The target is an HTH hxlR-type domain-containing protein from an unclassified Mesorhizobium.

Target sequence: MQSETRKPATVADESGAGRPAATVEDGVPAQAKKRNPTLLRLLAGRWKCEIMLLLAERTRRFGELRRNLPGVTQQMLATQLRALEANGLVERTVHAETRPRVEYCLTPAGYALQPIFDEIDRWCDAHWDAVAAKDGDEGGTPG

Starting minibinder: SKLSEEEKKEIIKDLLISIERIYGRGKDVIENADGNKKIIEAVIELVSYFVKPFFKLIKKIKKSN

All structures and binding outcomes here are computed predictions, not measurements.

Round 1 tries K60->E on the binder's second helix, where the lysine forms a salt bridge with target D135. The variant ranks about level with the starting design, which remains the incumbent. The glutamate finds no lasting partner, so the bridge seems to have contributed little.

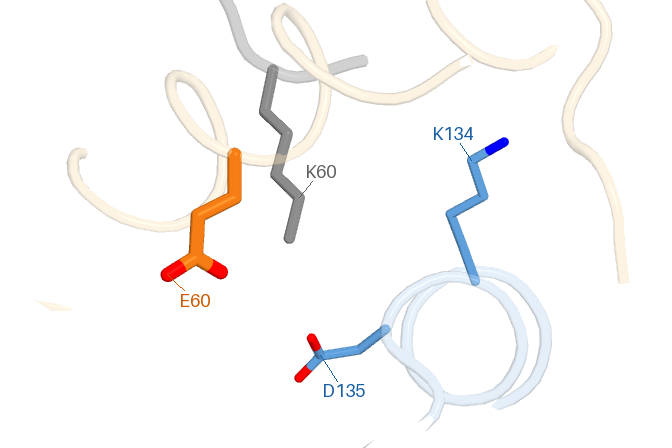
K60->E near target K134 and D135, with the old side chain gray, the new one orange and target residues blue. The close-ups each come from a single predicted structure, whose polar contacts are dashed; the description keeps to bonds found in a majority of the models.

Round 2 makes V29->W on the first helix, replacing a valine that rests against target A112 and L113. The modelled interface deteriorates. Tryptophan keeps A112 but loses L113, and the binder shifts, pulling its L46 off target I116 and F117. The ring is probably too bulky for this spot.

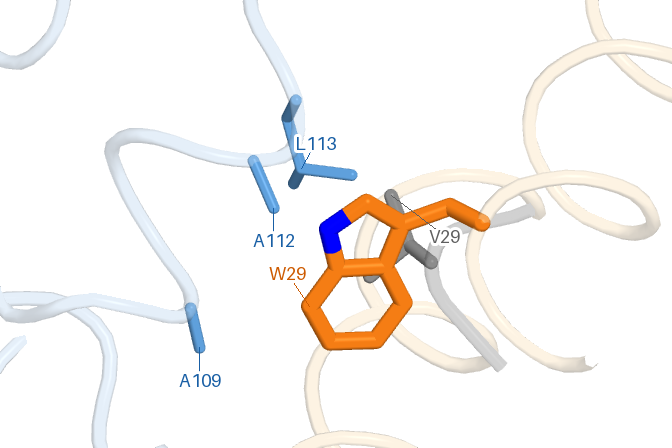
V29->W with target A109, A112 and L113.

In round 3, L15->Y replaces a first-helix leucine lying against target W123. This design ranks lower. Tyrosine still meets W123, but binder L57 loses that tryptophan and binder Y49 loses its hydrogen bond to the backbone of target L42. The larger ring may disturb how the second helix sits.

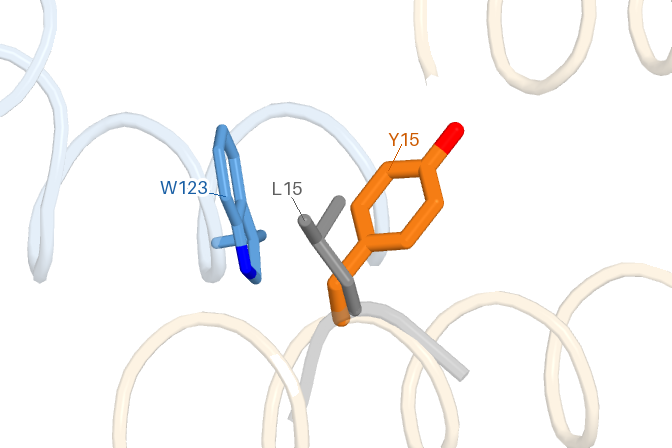
L15->Y beside target W123.

Binder L57 touches W123 from the second helix, and round 4 tests L57->A. The substitution is predicted to diminish binding sharply. Alanine makes no consistent target contact, and binder L46 slips off target I116 and F117. Leucine's length is probably needed to bury the tryptophan's surface and steady the helix.

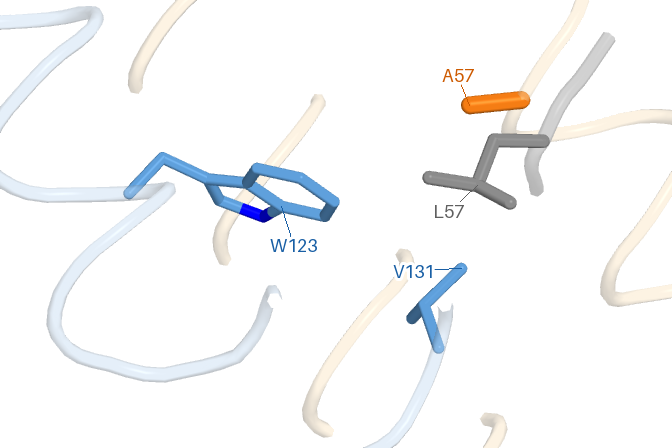
L57->A with target W123 and V131.

Round 5 tries F54->I, one turn earlier, where the phenylalanine packs against target I120. The variant ranks far lower. Isoleucine has no stable hold on the target, and binder Y49 loses both its backbone hydrogen bond and its contact with target R46. Hydrophobicity alone seems insufficient without the ring's reach.

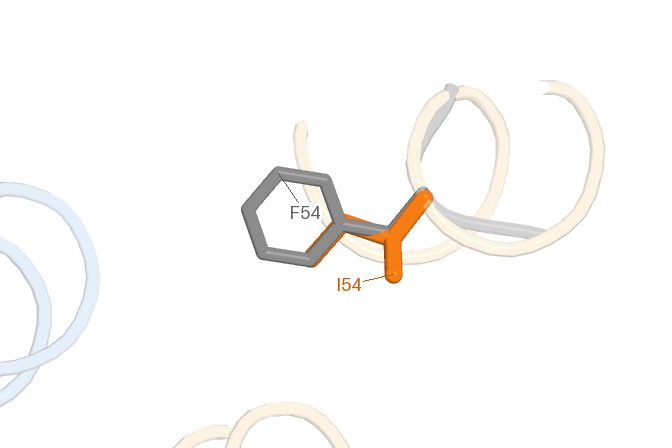
F54->I, with the old binder laid onto the new pose and no target residue near enough to draw.

Round 6 brings F50->L, at a second-helix phenylalanine that contacts target L39, L43, F117 and I120. The modelled interface improves, and this design becomes the incumbent. Leucine keeps only F117 and I120, but new contacts appear along the helix: binder A42 with target N87, binder Y49 with target C49, and binder L57 with target W128. A smaller hydrophobic side chain may let the whole helix settle more comfortably.

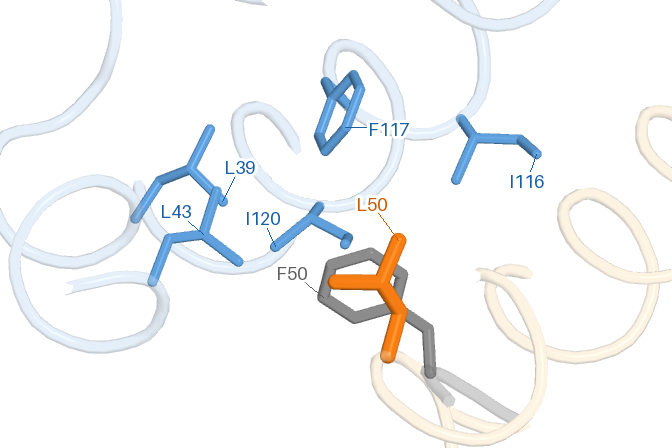
F50->L among target L39, L43, I116, F117 and I120.

Round 7 tests I11->F on the first helix, where the isoleucine nestles among target W123, H127 and V131. Against the new incumbent, it ranks much lower. Phenylalanine retains only H127, while binder D14 loses W123 and binder L3 loses target A130. The site probably suits a compact, branched side chain better than a broad, rigid ring.

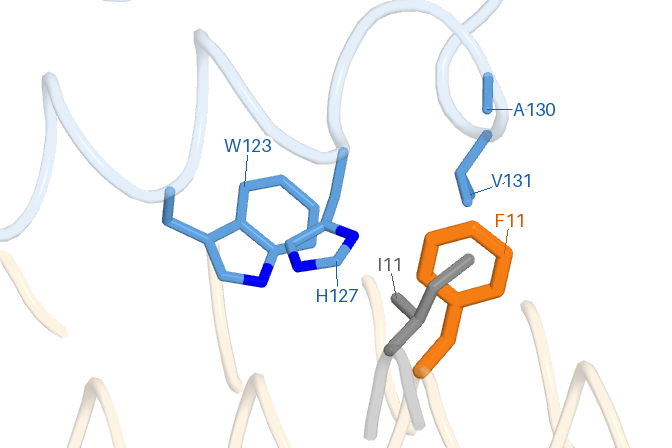
I11->F with target W123, H127, A130 and V131.

Round 8 returns to the leucine against target W123, with L15->I. The change is predicted to boost binding and joins F50->L in the incumbent. Isoleucine still touches W123, and some other contacts even disappear, including binder I61 with target V131. The contacts do not explain the gain, though the tyrosine and isoleucine results together suggest a preference for a compact aliphatic residue.

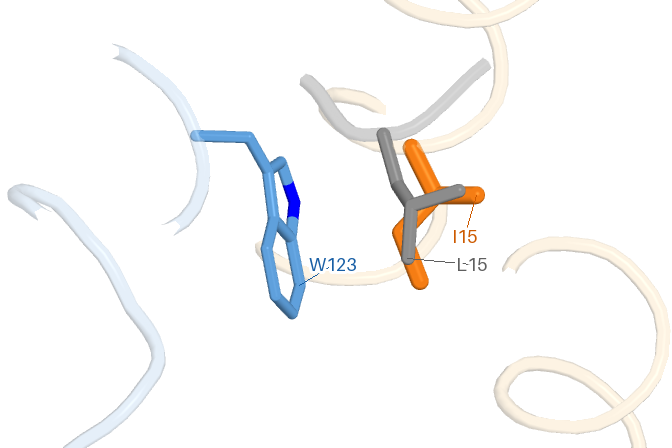
L15->I beside target W123.

In round 9, F54->L replaces a ring that now rests on both target I120 and W123. The modelled interface deteriorates badly. Like isoleucine before it, leucine keeps no regular contact with the target. Both probably fall short of a surface that the longer, flat phenylalanine can cover.

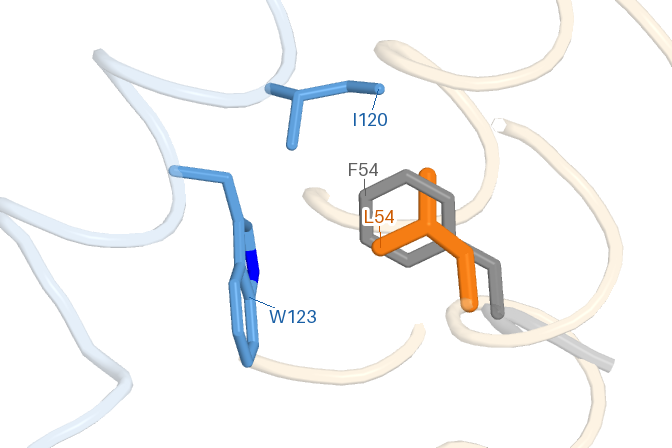
F54->L with target I120 and W123.

Round 10 makes V29->S, again at the valine beside target A112 and L113. Binding is predicted to diminish. Serine only grazes those residues, being small and polar against a nonpolar patch. Taken with the tryptophan result, this suggests that the position needs a hydrophobic side chain of modest size.

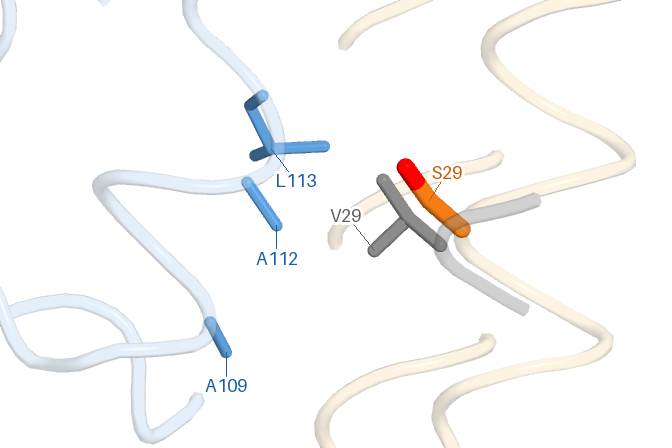
V29->S with target A109, A112 and L113.

Round 11 tries P53->W, at a second-helix proline with no persistent target contact. The variant ranks higher and takes over as incumbent. Tryptophan spans target T38, L42, I120 and W123, and binder Y49 now hydrogen-bonds to the L42 backbone, although binder V43 and L46 loosen from target L113. The large ring likely fills unused hydrophobic space. Removing a proline may also help the helix, but this substitution cannot separate the two effects.

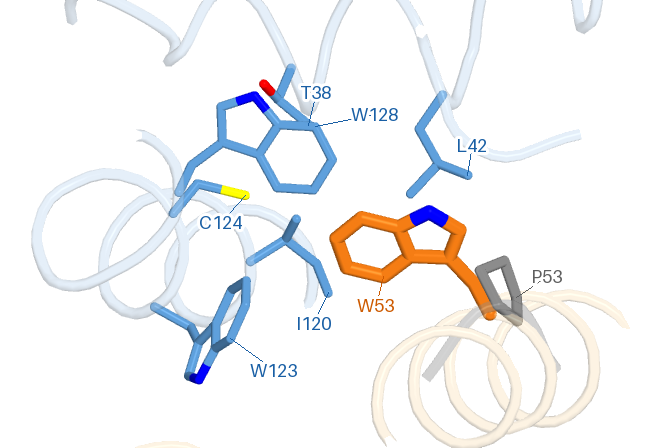
P53->W with target T38, L42, I120, W123, C124 and W128.

Round 12 tests L3->I in the binder's N-terminal loop, where the leucine touches target A130. Predicted binding is essentially unchanged, and the incumbent stays. Isoleucine keeps A130 and adds target K134, but an extra contact at this flexible edge apparently counts for little.

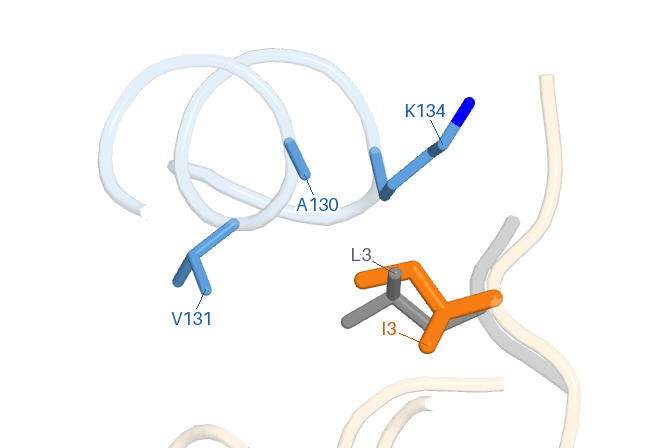
L3->I near target A130, V131 and K134.

In round 13, Y49->F alters a tyrosine that lies against target L42 and R46, hydrogen-bonding to R46 and to the L42 backbone. The two designs rank about the same, so tyrosine is retained. Phenylalanine gives up the hydrogen bonds but preserves the packing, which suggests that the ring matters more than the hydroxyl.

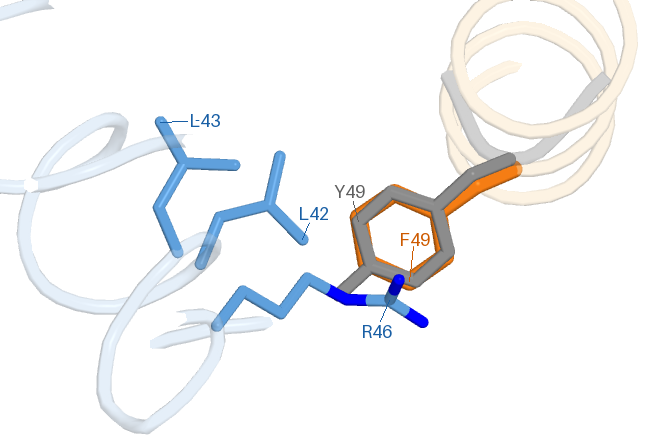
Y49->F with target L42, L43 and R46.

Round 14 makes D14->M on the first helix. The aspartate forms a salt bridge with target R122, hydrogen-bonds to target H127, and lies against both H127 and W123. Predicted binding diminishes steeply. Methionine keeps only the packing on H127, and binder S18 loses its hydrogen bond to target E119. The carboxylate probably anchors a polar network that a nonpolar side chain cannot support.

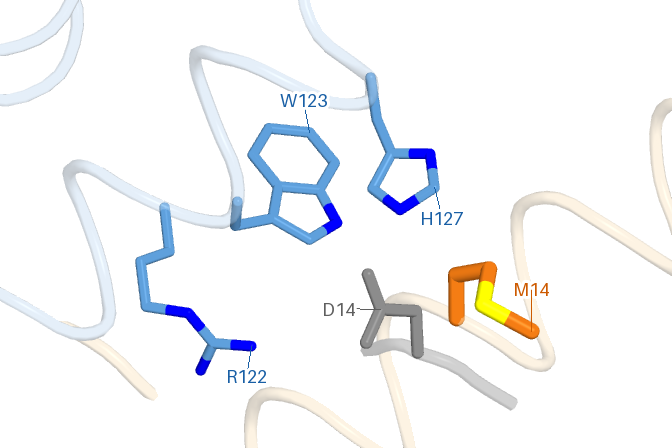
D14->M with target R122, W123 and H127.

Binder R21 forms a salt bridge with target E119 but also sits near the positive charge of target R122, and round 15 tries R21->V. The modelled interface is about as good as before, and the incumbent stands. Valine still touches E119. Losing the attraction may be offset by relieving the repulsion.

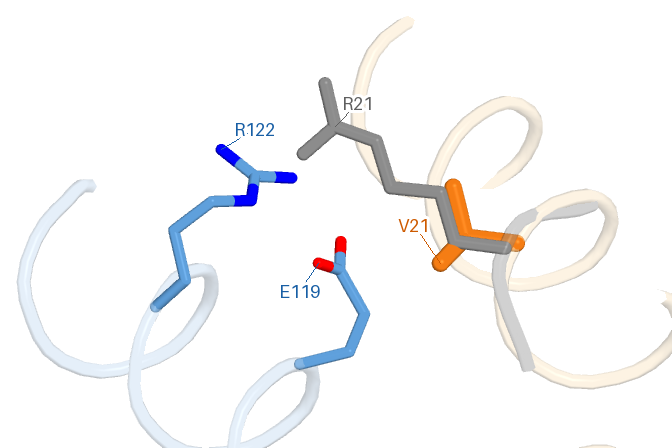
R21->V with target E119 and R122.

Round 16 tests V43->Q, at a second-helix valine that by now only brushes target L113. The ranking hardly moves, and valine stays. Glutamine's contact is equally faint, so the position is probably too peripheral for its polarity to matter.

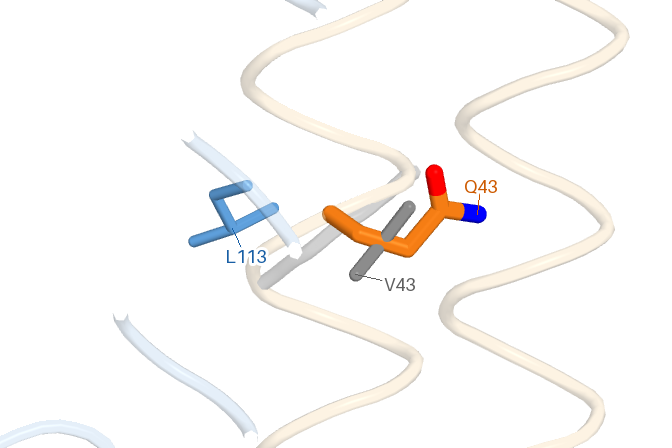
V43->Q near target L113.

Round 17 brings I61->M near the end of the second helix, where the isoleucine meets target V131. No real change in binding is predicted, and the substitution is not kept. Methionine holds the same contact, suggesting that either hydrophobic shape will do. Far away, binder R25 gains a salt bridge to target E119 and a hydrogen bond to the target's P115 backbone, without evident benefit.

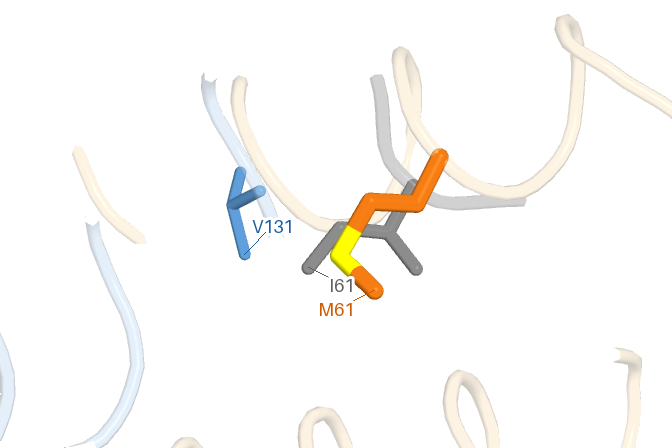
I61->M beside target V131.

Round 18 tries F54->A, at the ring resting on target I120 and W123. The variant ranks far below the incumbent. The model cannot place this binder on the target with confidence, so no new contacts can be trusted. As with isoleucine and leucine, the likely cause is the loss of a large aromatic surface in the middle of the interface.

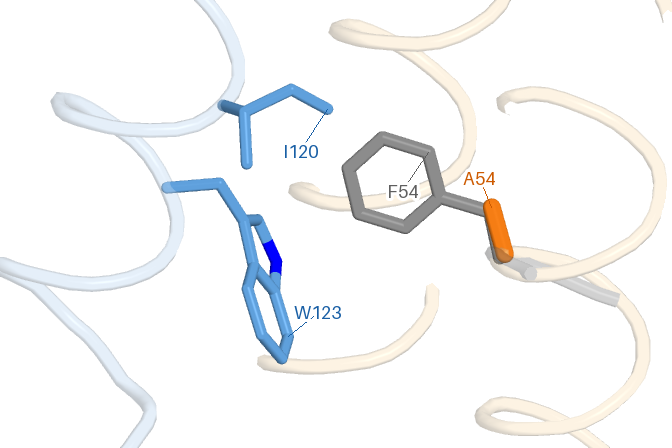
F54->A with target I120 and W123, the variant laid onto the earlier design's pose.

The best design is the incumbent from round 11, carrying L15->I/F50->L/P53->W. It ranks far higher than the start, and its interface is predicted with confidence.

Final sequence: SKLSEEEKKEIIKDILISIERIYGRGKDVIENADGNKKIIEAVIELVSYLVKWFFKLIKKIKKSN

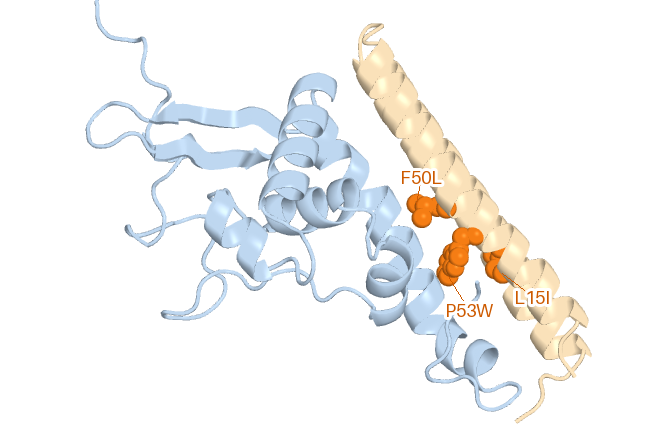
The whole final complex, with the target pale blue, the binder pale orange and side chains that differ from the start as orange spheres.

The predictions favor a binder whose two helices cover the hydrophobic surface around target I120 and W123. On the second helix, that means phenylalanine at 54, tryptophan at 53 reaching toward target T38 and L42, and leucines at 50 and 57. On the first, it means isoleucines at 11 and 15 against target W123, aspartate at 14 for target R122 and H127, and a modest hydrophobic residue such as valine at 29 for target A112 and L113. Binder positions 3, 21, 43, 60 and 61 tolerate the substitutions tried, and the ring at 49 does not appear to need its hydroxyl.

The predictions disfavor aromatic bulk at binder positions 11, 15, 29 and 50, smaller aliphatic residues at 54, alanine at 57, serine at 29, and a nonpolar replacement for D14. Against this target, the modelled interface is best when each side chain matches the size and chemistry of its own site.